# A nanobody interface with DNA polymerase III subunit chi

The target, subunit chi from Candidatus Paracaedibacteraceae: MDVAFYHLTVTPLEKALPKLVEKIYLNGLRALIVCDSQERLETLNSVLWTFSPTSFIPHGFVGDPLRHPVWLSLSADNINKAEVVIVLNGAMIPDNGFDRCMDMFDGNNPDTVHNARDRYKSYRDRDFKLTYWKQNDKGAWGQG

The starting nanobody: EVQLVESGGGLVQAGGSLRLSCVASGIDLKGNNVAWYRQPPGNERDWVATIYKDRIYYADSVKGRFTVSRDNAKNTLYLQMNSLEPEDTATYYCWDQYNNIWGQGTLVTVSS

The predicted pose of the binder on its target:
């Protein structure tokens, strides 16, 4: 499993996540988004419907998971047969059920940063292939 | 401690009925995203039905035959299964997505 860390500094999760999910969907891949709270899950569900007037990403969190190429959950259980798991603020550590893990976290919260460093070390000790992206002051992704 | 315990499974002939129960302890199921799944022998888990707040969703294969209900006073989710077919043979699980807790399952066998 390949793991990429996304260290947010200047944009909130709600603005950064939809662009990444759109790329996954347009590449014909399925995604599982593991949210850190029910409130976040419901907010992101609404955001994915409305983030672009010209973009349409089929998604859900109730009903039949297999009908949803993008699934929002509080669990890392791969019930929608996703290739990519996106974990928000370390909500749950995914198993080997995915090709790719995107570990997105709020870099403006010191505890969240500390916990992400611990996850990075844990994944490195498990010999996962790791990449680390951090936003610069303008919101662009660079290798940190 | 949070637990979900399913019961009510057993052997039934085709055309028969069963009522499954999922009793929660340590949490309140009211308003949570709670689902029934089933795992046929040698197969993956399949979604059966979901209750979320006041809305109930069913798989096409069970619509009109299965009914979900919730008794908040007993903290219990029910699955009424009517007109059972051999294809309904599976271990049935309840899942509280809000707390990420699965029950241990209850076996339903439908004989022809």
């Amino acid at each position: 499993m390949d793991v990429a860390f996304y260290h947010l500094t200047v944009t909130p999760l709600e603005k950064a996540l939809p662009k990444l999910v759109e790329k996954i969907y347009l590449n014909g891949l399925r995604a599982l988004i593991v949210c850190d709270s029910q409130e976040r899950l419901e907010t992101l569900n609404s955001v994915l419907w409305t983030f672009s007037p010209t973009s349409f990403i089929p998604h859900g969190f109730v009903g039949d998971p297999l009908r949803h190429p993008v699934w929002l959950s509080l669990s890392a259980d791969n019930i929608n047969k996703a290739e990519v798991v996106i974990v928000l603020n370390g909500a749950m550590i995914p198993d080997n059920g995915f090709d790719r893990c995107m570990d997105m976290f709020d870099g403006n919260n010191p505890d969240t940063v500390h916990n992400a460093r611990d996850r990075y070390k844990s994944y490195r000790d498990r010999d996962f292939k790791l990449t680390y992206w951090k936003q610069n002051d303008k919101g662009a992704w660079g290798q940190g | 401690e949070v637990q979900l315990v399913e019961s009510g499974g057993g052997l039934v002939q085709a055309g028969g009925s069963l009522r499954l129960s999922c009793v929660a302890s340590g949490i309140d199921l009211k308003g949570n995203n709670v689902a029934w799944y089933r795992q046929p022998p040698g197969n993956e888990r399949d979604w059966v039905a979901t209750i979320y707040k006041d809305r109930i969703y069913y798989a096409d294969s069970v619509k009109g035959r299965f009914t979900v209900s919730r008794d908040n006073a007993k903290n219990t989710l029910y699955l009424q299964m009517n007109s059972l077919e051999p294809e309904d043979t599976a271990t049935y699980y309840c899942w509280d997505q809000y707390n990420n807790i699965w029950g241990q399952g209850t076996l339903v066998t439908v004989s022809s």

The site combined helical target residues such as Q38, E42 and R67 with loops around F61 and S75. The binder's CDR1 and CDR2 faced F61 and V62, while CDR3 reached Q38, S75 and I79. Numbering is sequential along each chain and follows no antibody scheme. All structures and binding effects here were computed, not measured.

## CDR2 and the surface around target E42

The first mutant, Y52R, sharply lowered predicted affinity. Binder Y52 had hydrogen-bonded to target E42 and packed against F61 and V62, whereas the mutant had no reliable bound structure. Arginine can pair with glutamate, but it probably could not replace the ring's packing.

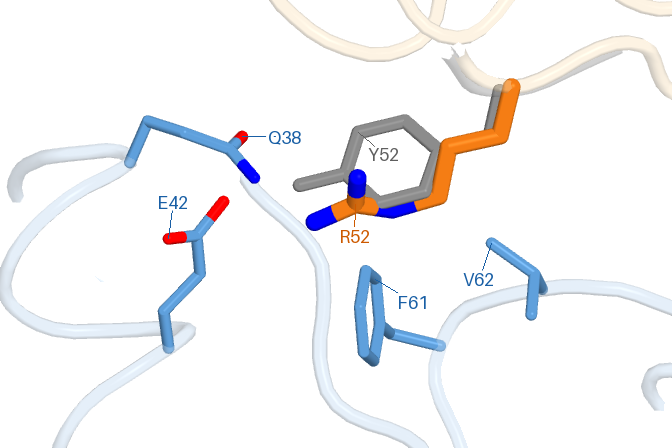
Y52R laid onto the parent pose, with the old side chain gray, the new one orange and target Q38, E42, F61 and V62 blue. Dashes in these pictures mark polar contacts in a single prediction; some don't hold up in repeat predictions, and the text doesn't count them.

For T50L+Y52S, predicted affinity fell steeply. Both original residues had rested against target V62, and the mutant could not be placed with confidence. Serine lacks tyrosine's reach and leucine is bulkier than threonine, so either may have spoiled the fit.

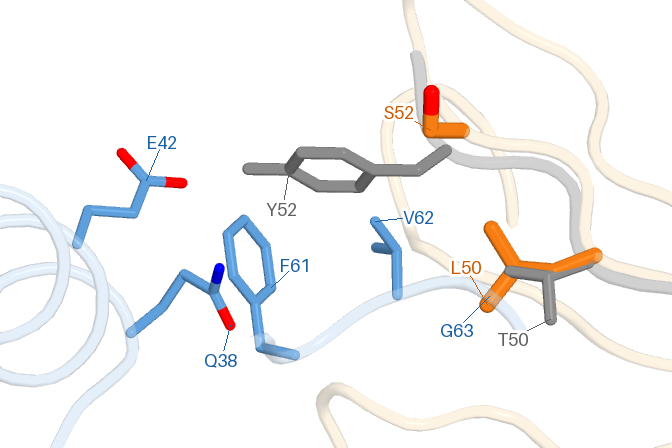
T50L+Y52S laid onto the parent pose near target E42, F61 and V62.

The predicted outcome of Y52V+K53P was a large loss of affinity. Valine removed the hydroxyl that bonded to target E42, and proline replaced a lysine that grazed the same residue. Proline also restricts the backbone, but no dependable complex emerged to show what mattered.

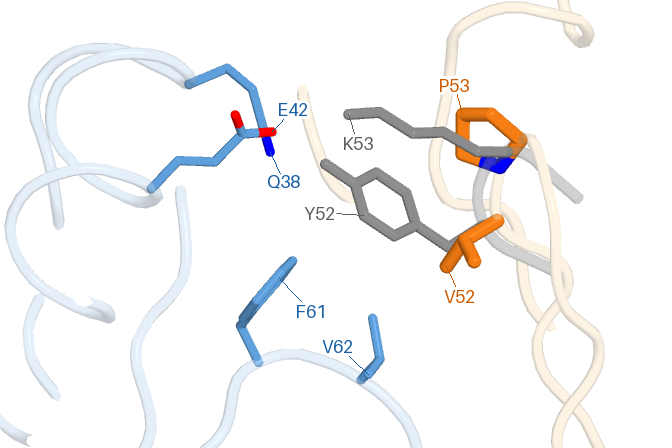
Y52V+K53P laid onto the parent pose near target E42, F61 and V62.

With K53N applied, binding was presumably much reduced. The mutant's position on the target became uncertain, although binder K53 had only brushed target E42. Its positive charge may have mattered more than that faint contact suggested.

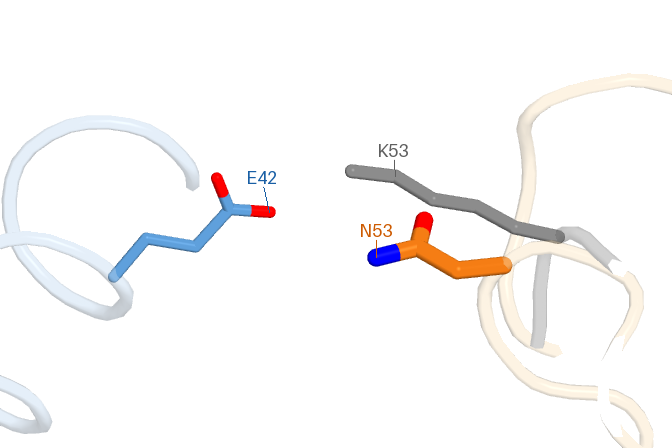
K53N laid onto the parent pose beside target E42.

## The loops facing target F61 and S75

The interface after Y57K+N100T was plausibly less stable. Binder Y57 had covered target V62 and G63, while N100 had hydrogen-bonded to S75. One mutation traded a flat ring for a charged chain and the other added a branch near the backbone. Without a trustworthy structure, their effects remained unresolved.

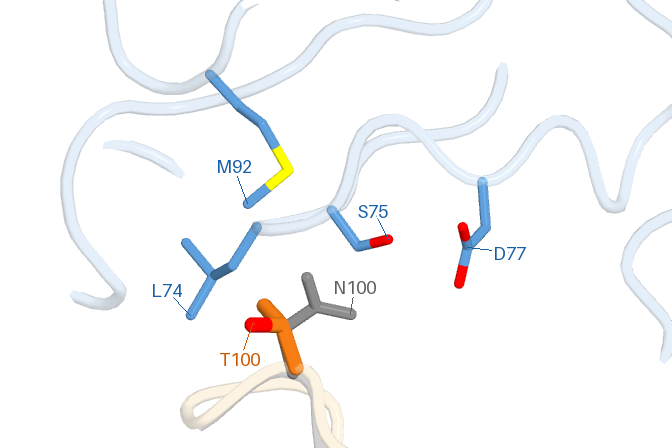
N100T laid onto the parent pose near target L74, S75, D77 and M92.

N33R+Y57N greatly lowered predicted affinity and left the binding mode undefined. Binder N33 had hydrogen-bonded to the backbone of target F61. Arginine may have been too long for that space, and asparagine at 57 offered less surface to target V62.

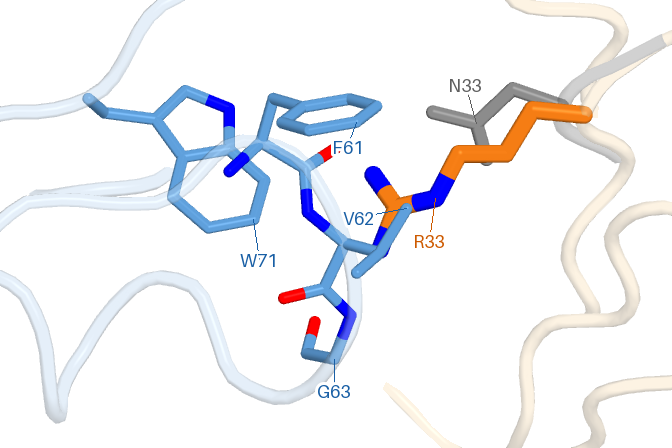
N33R laid onto the parent pose near target F61, V62, G63 and W71.

For N33F, predicted affinity dropped markedly, and no convincing complex formed in the model. Phenylalanine could not make the hydrogen bond to target F61, and its rigid ring was perhaps too bulky to compensate by packing.

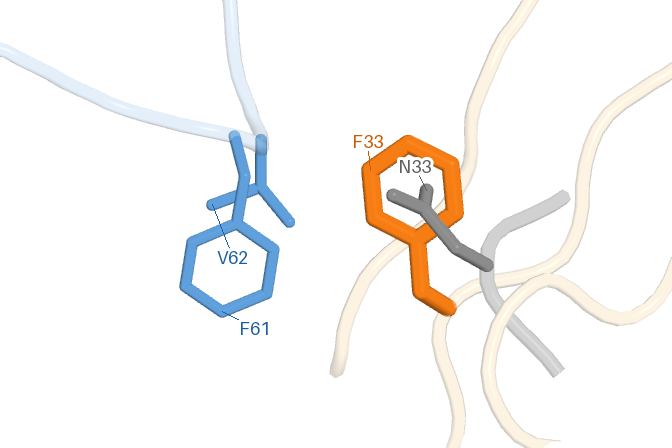
N33F beside target F61 and V62.

The predicted outcome of Q97E was a loss of affinity. Binder Q97 had lightly touched target L41, F61 and the stretch from W71 to L74; the mutant's placement was unclear. Glutamate has nearly the same shape, so the likely cost was a negative charge in largely nonpolar surroundings.

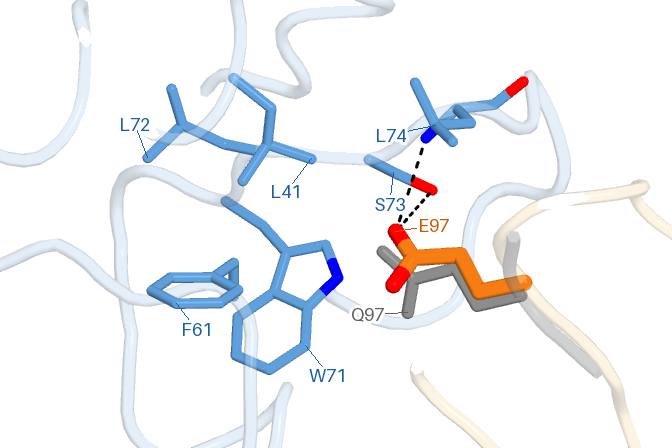
Q97E among target L41, F61, W71, L72, S73 and L74.

## CDR3 and the flanking loops

With N33M+Y98L applied, binding was presumably far weaker. The mutations removed the side chain that bonded to target F61 and the ring that lay against target Q38. Both replacements were hydrophobic, but no credible arrangement showed them making new contacts.

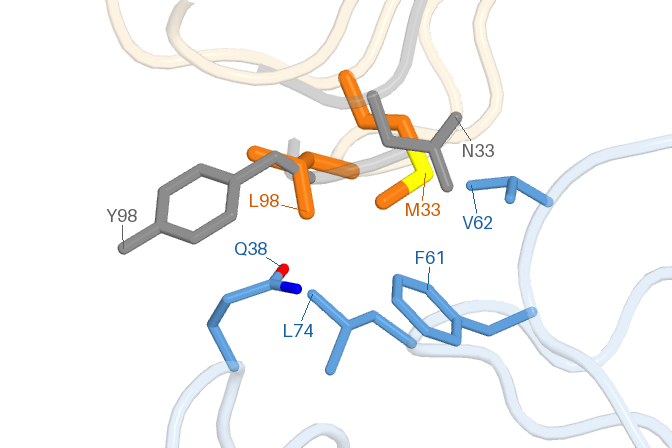
N33M+Y98L near target Q38, F61, V62 and L74.

The interface after N33L+Q97E was plausibly less stable. Leucine could not keep the hydrogen bond to target F61, and the complex was again poorly defined. Since Q97E alone had also been unfavorable, this mutant revealed little about leucine itself.

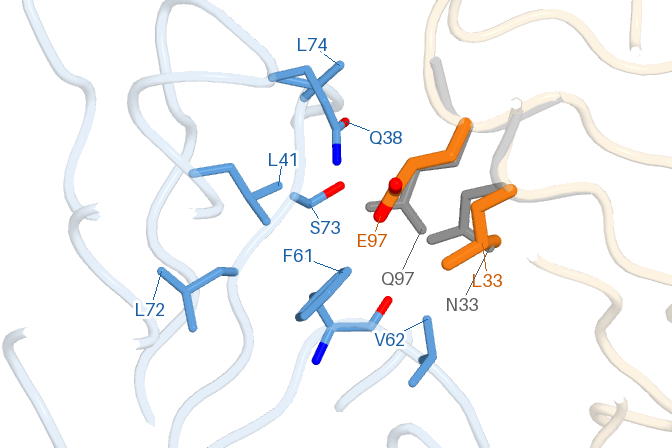
N33L+Q97E laid onto the parent pose near target F61, S73 and L74.

Y52A+Y98Q lowered predicted affinity. It removed two binder rings, one against target F61 and V62 and one against Q38, and yielded no reliable structure. Lost packing was a reasonable explanation, though it did not explain why the penalty was milder than for Y52R.

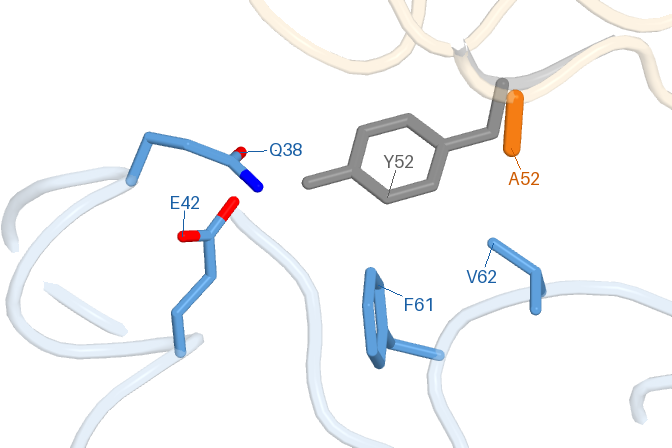
Y52A laid onto the parent pose near target Q38, E42, F61 and V62.

For N100S, predicted affinity rose. Serine kept the hydrogen bond and packing with target S75 and also reached M92. Elsewhere, binder K53 formed a salt bridge with target E42, and binder Q97 settled against target S73. The smaller polar side chain may have let CDR3 sit closer. This mutant became the parent sequence.

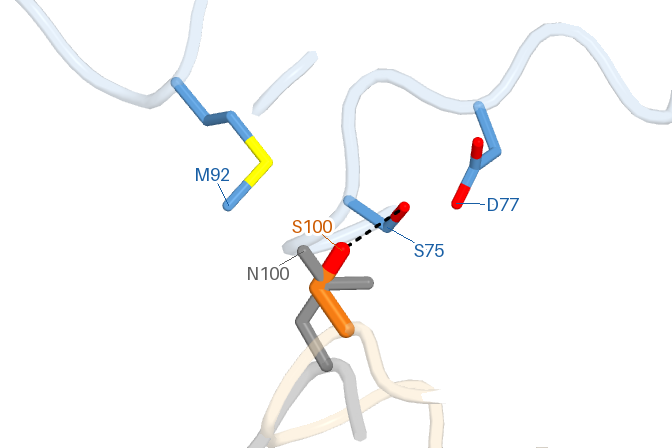
N100S beside target S75, D77 and M92.

## CDR2 over target F61 and V62

The predicted outcome of T50I+Y52T was a large loss of affinity. In the new parent sequence, binder Y52 hydrogen-bonded to target Q38 as well as E42. Threonine was probably too short to span them, and isoleucine added bulk beside target V62. The model found no firm placement.

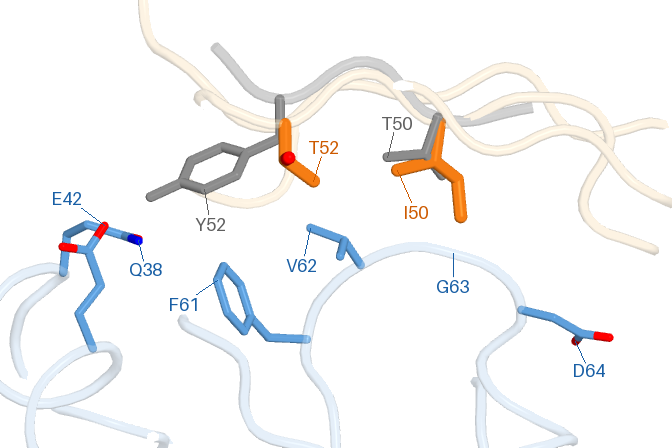
T50I+Y52T laid onto the parent pose near target Q38, E42, F61 and V62.

With T50S+Y52L applied, binding was presumably greatly reduced, and the complex was unresolved. Leucine retained hydrophobic character but could not bond to target Q38 or E42, while serine offered V62 less surface than threonine had.

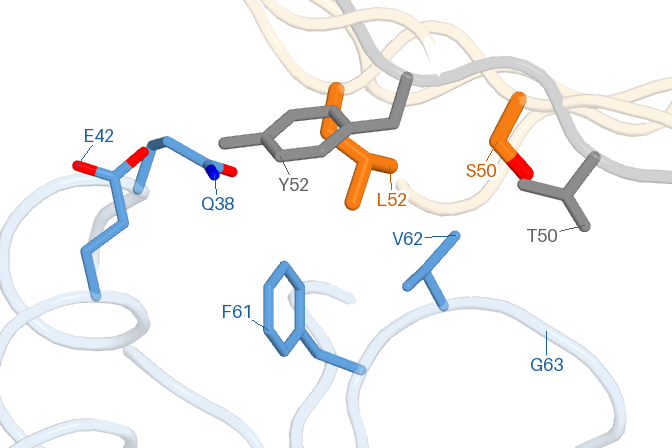
T50S+Y52L near target Q38, E42, F61 and V62.

The interface after Y52M was plausibly far less stable. This mutation isolated position 52, and it too gave no dependable structure. A flexible, nonpolar chain apparently could not replace a residue that both packed on target F61 and V62 and bonded to Q38 and E42.

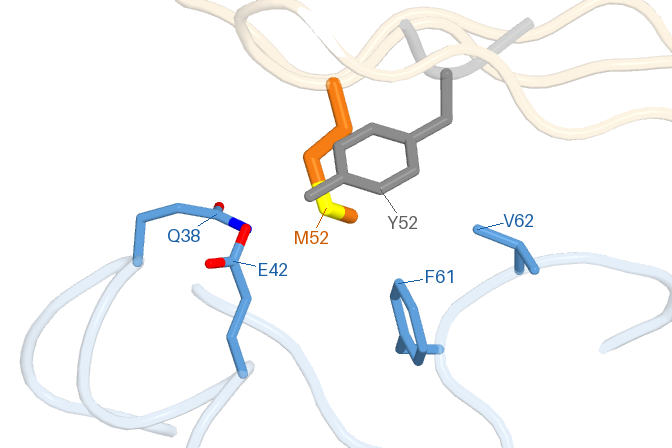
Y52M beside target Q38, E42, F61 and V62.

## The contacts with target F61 and L74

N33L+Y98K greatly raised predicted affinity. Binder L33 packed against target F61 in place of the backbone hydrogen bond. Binder Y98 had touched target Q38 and L74, and K98 kept only L74, presumably through its hydrocarbon stem.

Elsewhere, binder Y52 gained packing on target Q38, and binder W95 and Q97 gained hydrogen bonds to target D77 and S73, respectively. Binder Y57 lost contact with target G63. The gain may have reflected this wider resettling, but neither mutation was tried alone, so neither could take the credit. Both were carried into the parent sequence.

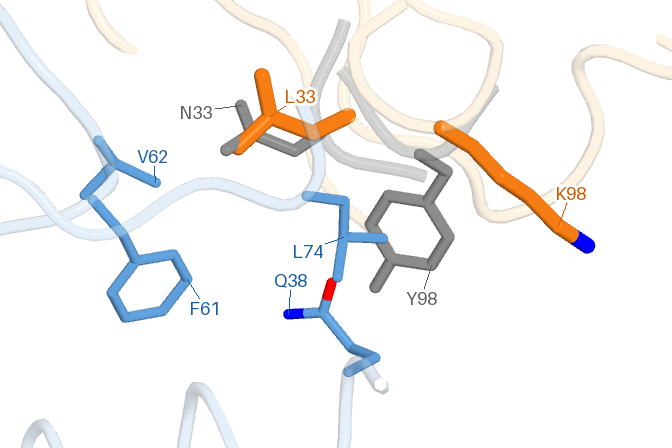
N33L+Y98K near target Q38, F61, V62 and L74.

For Y57F+Q97E, predicted affinity fell. Binder F57 still packed on target V62, and E97 retained the packing and hydrogen bonds with target S73 and L74. The only contact lost was between binder L33 and target F61. The local contacts explained little, although a penalty for the charge would fit both earlier Q97E mutants.

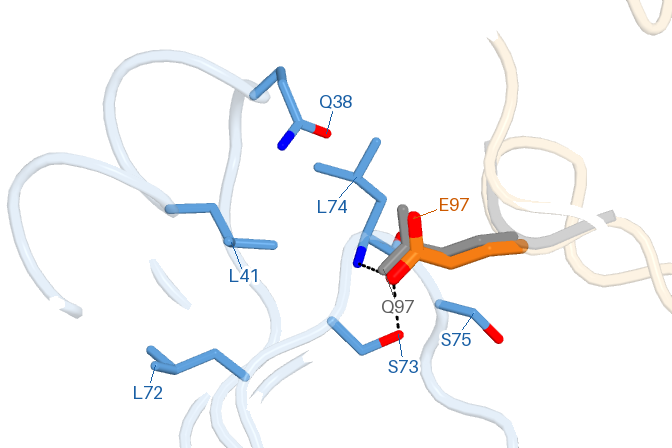
Q97E near target Q38, L41, L72, S73, L74 and S75.

## The whole interface

The best design carried N33L+Y98K+N100S. Its interface was modelled with confidence, and it was predicted to bind far better than the starting nanobody.

Its sequence: EVQLVESGGGLVQAGGSLRLSCVASGIDLKGNLVAWYRQPPGNERDWVATIYKDRIYYADSVKGRFTVSRDNAKNTLYLQMNSLEPEDTATYYCWDQKNSIWGQGTLVTVSS

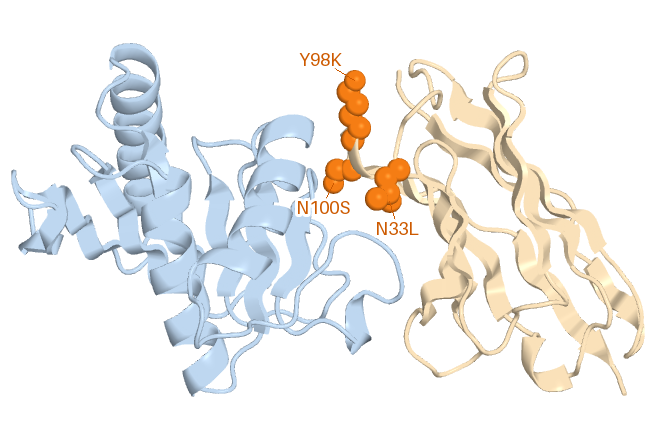
The final complex, with the target pale blue, the binder pale orange and the side chains that differ from the start as orange spheres.

The predictions favored tyrosine at binder position 52, with its ring on target F61 and V62 and hydrogen bonds to Q38 and E42. Beside it they favored lysine at 53, paired with target E42. In CDR3, they preferred neutral glutamine at 97 against target S73 and L74, and a small serine at 100 bonding to S75 and D77. Leucine at 33 and lysine at 98, packing on target F61 and L74, were supported as a pair.

Other contacts persisted without being tested. Binder E44 and D60 formed salt bridges with target K81 and R67, binder W47 covered target G63 to P65, and binder W95 and W102 engaged target D77 and I79.

The predictions argued against nonaromatic residues at 52, asparagine at 53, phenylalanine at 33 and glutamate at 97. Binder T50 and Y57 were changed only in unfavorable double mutants, so keeping them was the cautious choice, though neither was shown to be essential.